# Stepwise changes to a nanobody against a YdhG-like protein

The target was a YdhG-like domain-containing protein from Alphaproteobacteria.

Target sequence: MSNDIAKFCTMVEDRFTPTIKALANIILQNDAAAIRSIGKMMSSDALLYCQQDIMKYAITCHAKHISLHLMPIYCYADIHTKYKNLIKAGKFQKGCINFSNLDDIPLMEIGQMIVECAAKPYPTQYQLDRLLK

Starting nanobody, numbered sequentially along the chain: QVQLVESGGGLVQAGGSLRLSCAASGSDFRLKSMGWYRQAPGKQREVVATSINDRYIKYADSVKGRFTISRDNDKNTVDLQMNNLKPEDTADYYCRALNSFFEDDDIEYWGQGTQVTVSS

Folding the sequences together gives this model.
């Protein structure tokens, strides 16, 4: 297990650890171009996944839920809509999924979503248009 | 919360050079878009140069070949090297940081500005 995953897990309650490890491994298995590190997202500690030094995914842990952040679902509405319809065990926001009930995380569907995210160009044209403007 | 402080402005003769610096604090700016903007008296604020890391950089046409943006992740700074300055470059210059799309909206931070005056 990577030192980054183990270190991040020391910062959270034990009950979140299995889900964090599972999500971290699903990103690793399905998008190898995204490089993991520990960092900050806003003011929160995060397990970051960057492609070309630009954040693509992140895992953050909060008092009552885990957030999986995915820039591709923020930027590609077709992916967001498809997986909001397929993944019932989480609450979708525009760029993330919040998991409060950790007993039934749909890892197969999350893996499929990551595969589709990995197939899109990154950084996205949407990000380039907004960030370089 | 990110705070931005510009420095390096001043009075310079046309054809001269200045180097502006922007110090960022409060978060890891390597994950943010950083840029320089300027506003001349009576004009709207306009983009000068923007950067996402060293790979994705955009310059305004009026400054291409004369200005260079660079970032130093160790010092949390973004600099603007301005060469062959012209009177029309006279403006207040502002540093901007823009977070990548976290949660809902972009979060935008601005510095106080630094004045550049280019005399004929």
């Amino acid at each position: 297990m990577s030192n980054d995953i183990a270190k991040f897990c020391t910062m959270v309650e034990d009950r979140f650890t299995p889900t964090i490890k599972a999500l971290a491994n699903i990103i690793l298995q399905n998008d190898a171009a995204a490089i993991r590190s520990i960092g900050k997202m806003m003011s929160s500690d995060a397990l970051l996944y960057c492609q070309q030094d630009i954040m693509k995914y992140a895992i953050t842990c909060h008092a009552k839920h885990i957030s999986l952040h995915l820039m591709p679902i923020y930027c590609y509405a077709d992916i967001h809509t498809k997986y909001k319809n397929l993944i019932k065990a989480g609450k979708f926001q525009k760029g993330c999924i919040n998991f409060s009930n950790l007993d039934d995380i749909p890892l197969m569907e999350i893996g499929q979503m990551i595969v589709e995210c990995a197939a899109k160009p990154y950084p996205t044209q949407y990000q380039l248009d907004r960030l370089l403007k | 919360q990110v705070q931005l402080v510009e420095s390096g402005g001043g009075l310079v003769q046309a054809g001269g050079s200045l180097r502006l610096s922007c110090a960022a604090s409060g978060s890891d700016f390597r994950l943010k878009s950083m840029g320089w903007y300027r506003q001349a008296p009576g004009k709207q604020r306009e983009v000068v140069a923007t950067s996402i890391n060293d790979r994705y950089i955009k310059y305004a046409d009026s400054v291409k070949g004369r200005f260079t943006i660079s970032r130093d992740n160790d010092k949390n700074t973004v600099d603007l090297q301005m060469n062959n300055l012209k009177p029309e470059d006279t403006a207040d210059y502002y540093c901007r940081a823009l977070n990548s799309f976290f949660e809902d909206d972009d979060i935008e931070y601005w510095g106080q500005g630094t004045q550049v005056t280019v005399s004929s």

All structures and binding outcomes described here were computed, not measured.

## Step 1: Asn99Tyr

The Asn99Tyr variant outperformed the starting design in predicted binding and became the template for further changes. Either side chain at this CDR3 position only grazed target Met42, so the benefit may have arisen further along the loop. Binder Phe101 gained target Met41, binder Phe102 traded target Met55 for Gly95, and the backbone of binder Glu103 formed a hydrogen bond to target Tyr74.

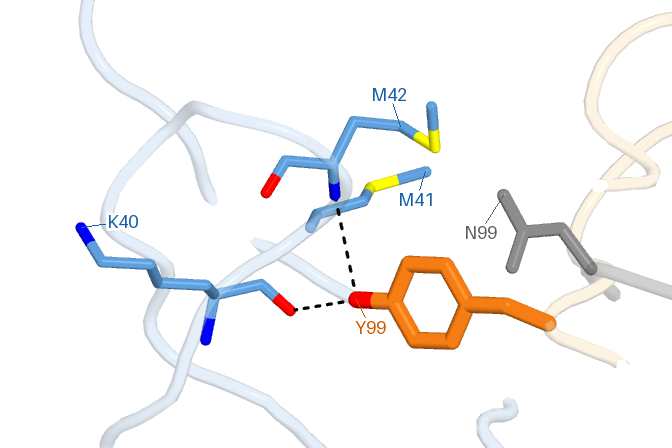
Asn99Tyr beside target Lys40, Met41 and Met42, with the old side chain gray, the new one orange and target residues blue. Here and below, any dashes link polar atoms that lie close in one sampled model; the text counts only contacts that most of the models share.

## Step 2: Asp28Thr

As a result of Asp28Thr, predicted affinity decreased, and the template stood. The CDR1 aspartate had hydrogen-bonded to the backbone of target Lys40, whereas threonine found no lasting partner. Binder Leu31 also left target Leu48, and binder Asp106 lost a salt bridge to target Lys133.

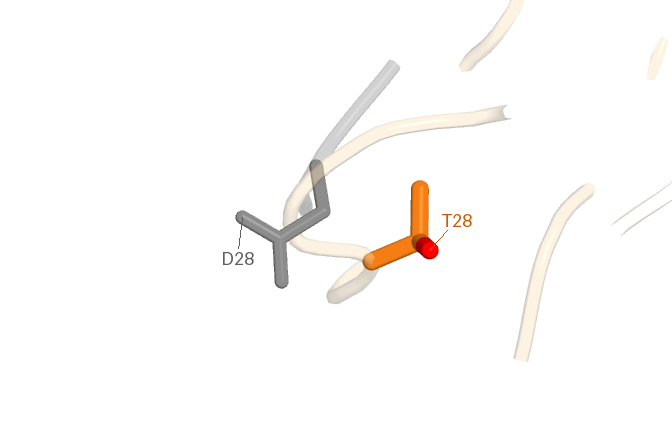
Asp28Thr, with the old binder laid onto the new pose and no target residue near enough to draw.

## Step 3: Asp28Ser, Lys58Asp and Glu103Phe

Set against the template, the variant with Asp28Ser, Lys58Asp and Glu103Phe was a far weaker predicted binder and was dropped. The original residues had engaged target Lys40, Leu132 and Tyr74, respectively. The variant could not be placed reliably on the target, so its contacts offered no explanation.

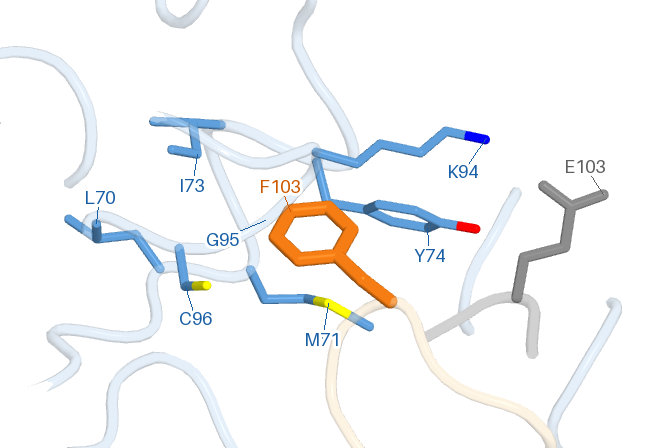
Glu103Phe laid onto the earlier pose, near target Met71, Tyr74, Lys94 and Gly95.

## Step 4: Asp28Thr, Lys32Gln and Glu103Asp

What Asp28Thr, Lys32Gln and Glu103Asp did to predicted binding was improve it, and all three entered the template. In CDR1, Thr28 again gave up the bond to target Lys40, while Gln32 brushed target Met55 and Leu131 where lysine had made no persistent contact. In CDR3, the shorter Asp103 left target Tyr74 to lie against Gln93, Lys94 and Gly95, hydrogen-bonding to the backbone of the last two. Binder Phe102 added target Tyr57 and His69. Since Asp28Thr alone had hurt, one or both of its companions probably supplied the gain.

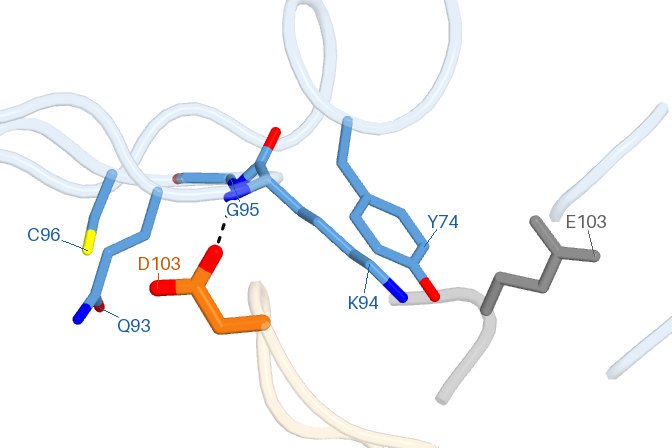
Glu103Asp near target Tyr74, Gln93, Lys94 and Gly95, with the old binder laid onto the new pose.

## Step 5: Arg30Gln, Tyr56Ala and Asp103Thr

With Arg30Gln, Tyr56Ala and Asp103Thr, the nanobody was predicted to bind less tightly than the template, which was retained. Gln30 lost arginine's salt bridge to target Asp53. Ala56 removed a CDR2 ring that had hydrogen-bonded to target Gln52 and rested against Ile54, Pro123 and Leu128. Thr103 swapped the target's Gln93 to Gly95 stretch for Tyr74. Losing the ring looked costly, but the three effects could not be separated.

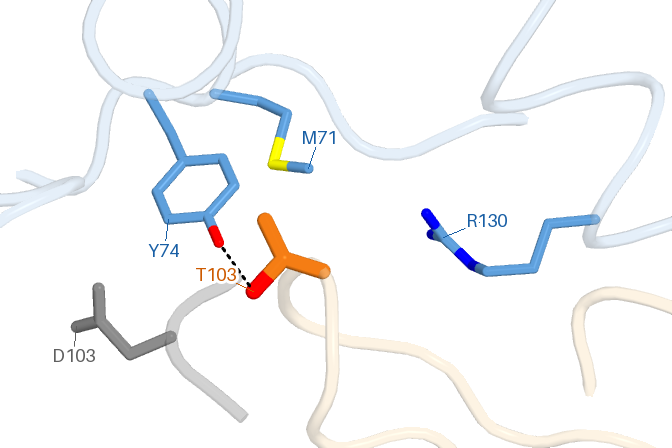
Asp103Thr near target Met71, Tyr74 and Arg130, with the old binder laid onto the new pose.

## Step 6: Lys58Tyr, Phe102Tyr and Asp103His

The variant carrying Lys58Tyr, Phe102Tyr and Asp103His surpassed the template in modelled binding and replaced it. In CDR2, Tyr58 leaned on target Lys133 where lysine had met Leu132. Binder Phe102 had occupied a largely hydrophobic patch including target Met41, Met55 and Met71. Tyrosine instead lay against target Met71, Tyr74 and Gly95, hydrogen-bonding to His69 and the Gly95 backbone, while binder Phe101 took over target Met41 and Met55.

Binder His103 moved onto the target's helical residues Met71, Tyr74, Tyr126 and Arg130, with its backbone bonded to Tyr74 and Arg130. Spreading three consecutive rings across this surface plausibly helped.

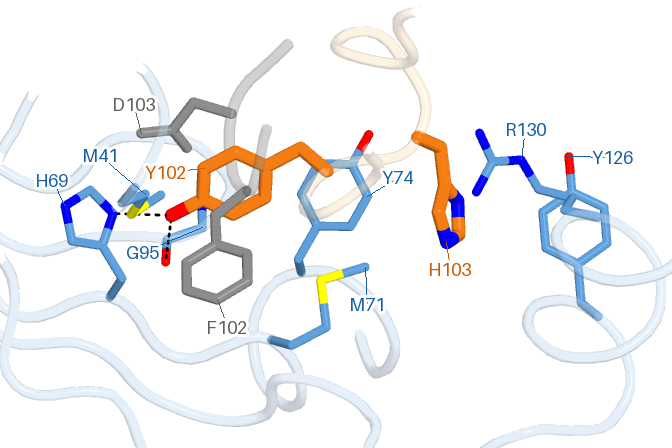
Phe102Tyr and Asp103His among target His69, Met71, Tyr74, Gly95, Tyr126 and Arg130.

## Step 7: Tyr102Phe

The reversion Tyr102Phe lowered predicted affinity, so tyrosine stayed. Phenylalanine settled back toward target Met41 and Met55 and touched more residues, but could not hydrogen-bond to His69 or Gly95. Binder His103 also lost target Met71. In this version of the loop, the hydroxyl's bonds were apparently worth more than broader hydrophobic contact.

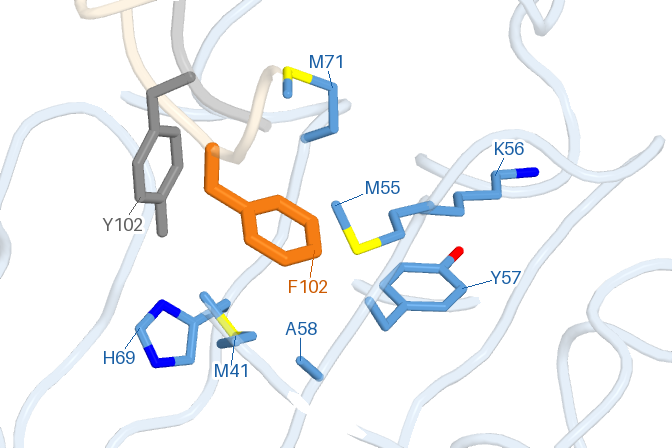
Tyr102Phe among target Met41, Met55, Tyr57, His69 and Met71.

## Step 8: Tyr58Lys

The Tyr58Lys variant, set against the template, was a roughly equivalent predicted binder, and Tyr58 was kept. Lysine returned from target Lys133 to Leu132, and the binder's framework Tyr37 regained a hydrogen bond to the target's Lys133 backbone. This suggested that the gain in step 6 had come mainly from the CDR3 pair.

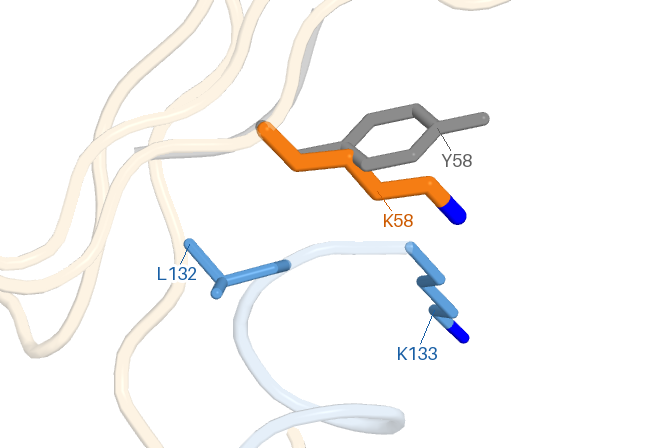
Tyr58Lys beside target Leu132 and Lys133.

## Step 9: Tyr99Leu, Tyr102Phe and His103Glu

The effect of Tyr99Leu, Tyr102Phe and His103Glu was to reduce predicted binding, and none was kept. By now binder Tyr99 lay against target Met42 and Met55 and hydrogen-bonded to the Met42 backbone; leucine held none of this. Phe102 again lacked the hydroxyl's bonds, and Glu103 stayed on target Tyr74, Tyr126 and Arg130 but lost Met71. Any of these losses could have contributed.

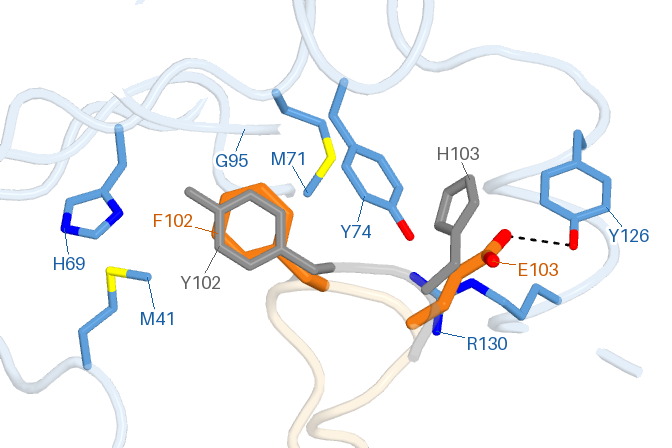
Tyr102Phe and His103Glu among target His69, Met71, Tyr74, Tyr126 and Arg130.

## Step 10: Phe101Asp

The Phe101Asp variant was predicted to bind less tightly than the template and was set aside. The ring had covered target Met41, Met55 and His69, whereas aspartate only skimmed Met41. A small charged group probably suited these methionines poorly. Next door, binder Tyr102 shifted toward target Met55 and lost its bonds to His69 and Gly95.

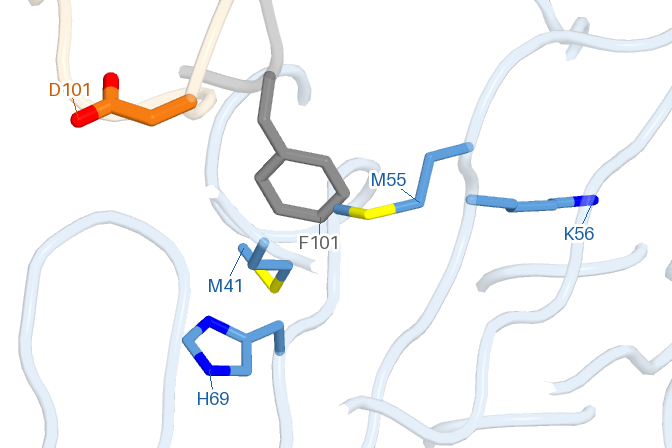
Phe101Asp beside target Met41, Met55, Lys56 and His69.

## Step 11: Tyr102Phe, His103Asp and Asp104Gly

With Tyr102Phe, His103Asp and Asp104Gly, computed binding paralleled that of the template, which remained in place. Phe102 returned to the target's methionine patch, and Asp103 left the helices for target Lys94. Binder Asp104 had scarcely reached target Tyr74, while glycine made a backbone hydrogen bond to Arg130. Because Tyr102Phe alone had been harmful, the neighboring changes seemed to compensate, perhaps through glycine's flexibility.

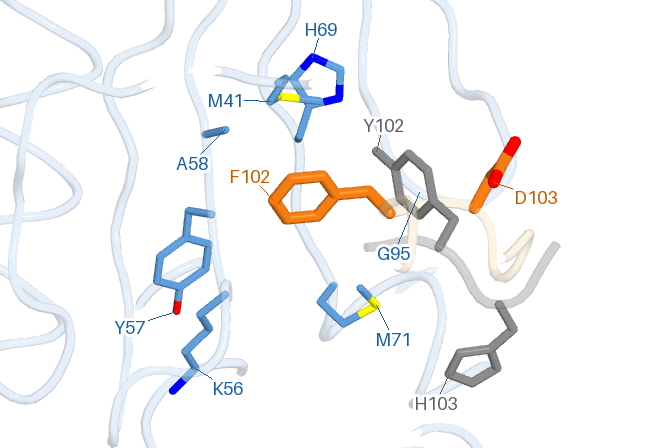
Tyr102Phe and His103Asp near target Met41, Tyr57, His69, Met71 and Gly95.

## Step 12: Thr50Glu

As a result of Thr50Glu, predicted affinity fell sharply, and threonine stayed. This CDR2 residue had nestled against target Leu132 and hydrogen-bonded to its backbone. Glutamate bonded to the target's Lys133 backbone instead, and the binder lost Asn53's bond to target Asp53 and His103's contacts with target Met71 and Tyr126. A longer, charged side chain probably fitted badly in so close an approach.

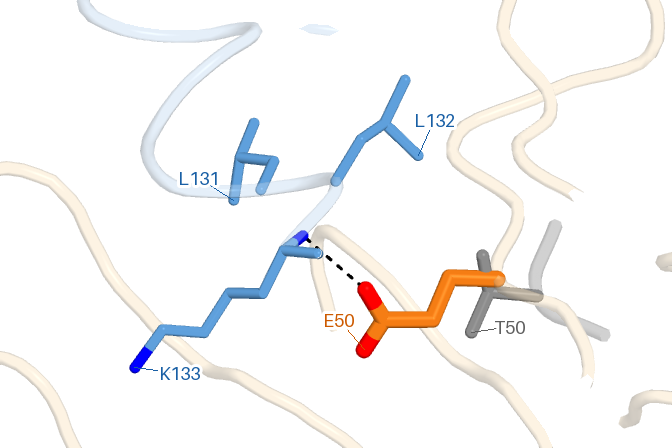
Thr50Glu beside target Leu131, Leu132 and Lys133.

## Step 13: Ser51Thr, Arg96His and Tyr99Trp

Compared with the template, the variant with Ser51Thr, Arg96His and Tyr99Trp was a weaker predicted binder and was discarded. Binder positions 51 and 96 had marginal target contact at most, before or after. Trp99 covered target Met41, Met42 and Met55 but lacked tyrosine's bond to the Met42 backbone, and binder Tyr102 lost its bond to target His69. The extra ring area may not have repaid those bonds, although tryptophan was not tested alone.

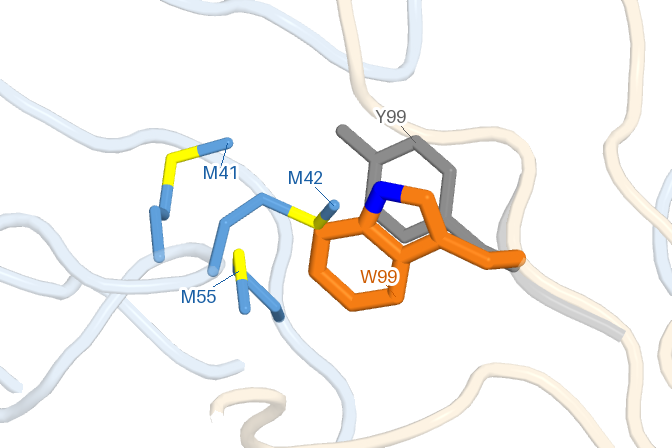
Tyr99Trp near target Met41, Met42 and Met55, with the old binder laid onto the new pose.

## Step 14: Ser51Gly, Tyr58His and Tyr102Gly

What Ser51Gly, Tyr58His and Tyr102Gly did to predicted binding was reduce it greatly, so the template stood. Gly51 still grazed target Leu132, and His58 still met target Lys133. Gly102, however, lost tyrosine's hydrogen bonds and hardly reached target Met71 and Tyr74. The missing ring was the likeliest cause, though two new glycines could also have loosened the loops.

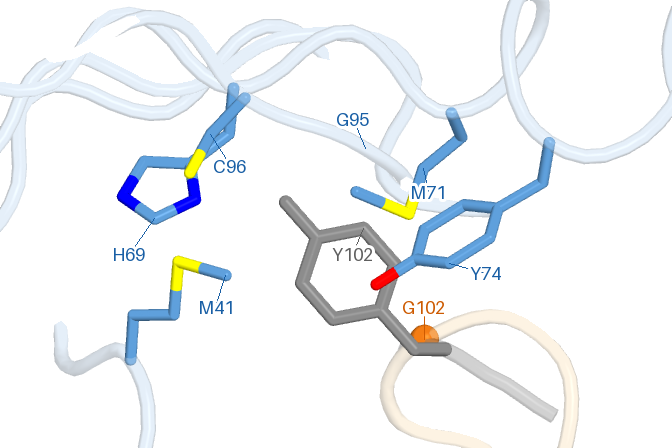
Tyr102Gly among target His69, Met71, Tyr74 and Gly95.

## Step 15: Phe29Ile

The Phe29Ile variant was predicted to bind about as tightly as the template and was not adopted. The CDR1 ring had rested on target Lys40, while isoleucine lightly touched Met42. No other contact changed, so the ring appeared dispensable.

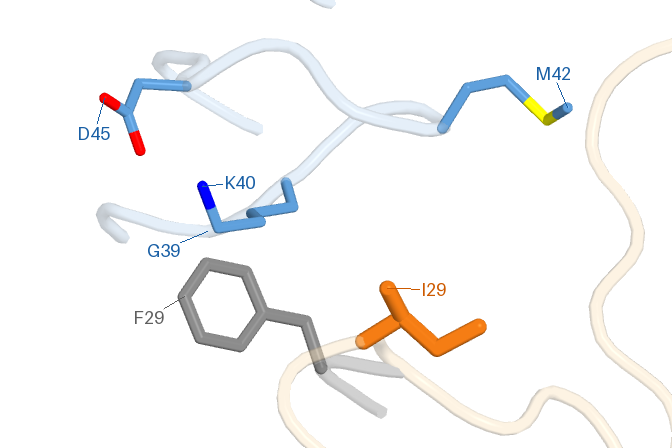
Phe29Ile near target Gly39, Lys40, Met42 and Asp45.

## Step 16: Tyr99Asp

The Tyr99Asp variant underperformed the template in predicted binding, and tyrosine was retained. Aspartate kept only a glancing contact with target Met42, losing both the backbone bond there and the packing against Met55. The binder's pose shifted, and its Phe101 traded target His69 for Met71. As at position 101, a carboxylate seemed a poor substitute for a ring beside methionines.

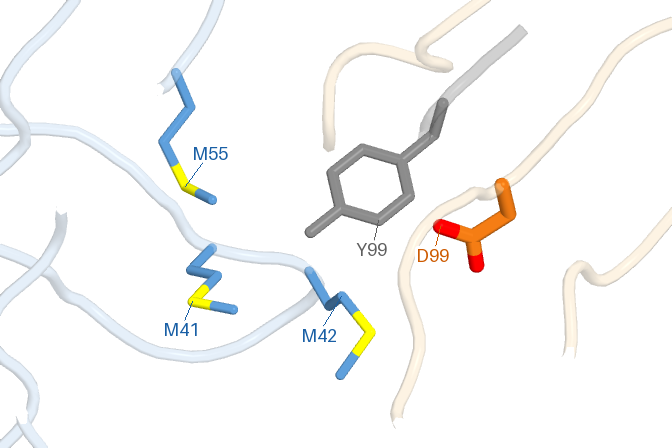
Tyr99Asp beside target Met41, Met42 and Met55.

## What the predictions favored

The best design came from step 6 and carried Asp28Thr, Lys32Gln, Lys58Tyr, Asn99Tyr, Phe102Tyr and Glu103His. Its predicted binding was far better than the starting design's, with moderate confidence in the modelled interface.

Final sequence: QVQLVESGGGLVQAGGSLRLSCAASGSTFRLQSMGWYRQAPGKQREVVATSINDRYIYYADSVKGRFTISRDNDKNTVDLQMNNLKPEDTADYYCRALYSFYHDDDIEYWGQGTQVTVSS

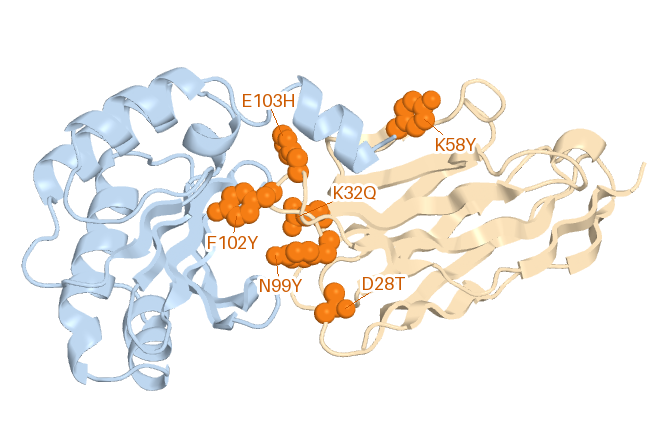
The whole final complex, with the target pale blue, the binder pale orange and side chains that differ from the start as orange spheres.

The predictions favored an aromatic CDR3: Tyr99 and Phe101 over the target's Met41, Met42 and Met55 patch, and Tyr102 bonded to target His69 and Gly95. Binder His103 extended this surface toward target Tyr74 and Arg130, although Phe102, Asp103 and Gly104 together did about as well.

In CDR2, they favored the small, polar Thr50 against target Leu132. Binder Ile52 and Tyr56 supplied hydrophobic packing around target Ile54 and the C-terminal helix, though neither was tested alone. Binder positions 29 and 58 each tolerated a substitution. The changes to avoid were acidic side chains at binder positions 50, 99 and 101, removal of the Tyr102 hydroxyl on its own, and probably loss of the rings at 56 and 102.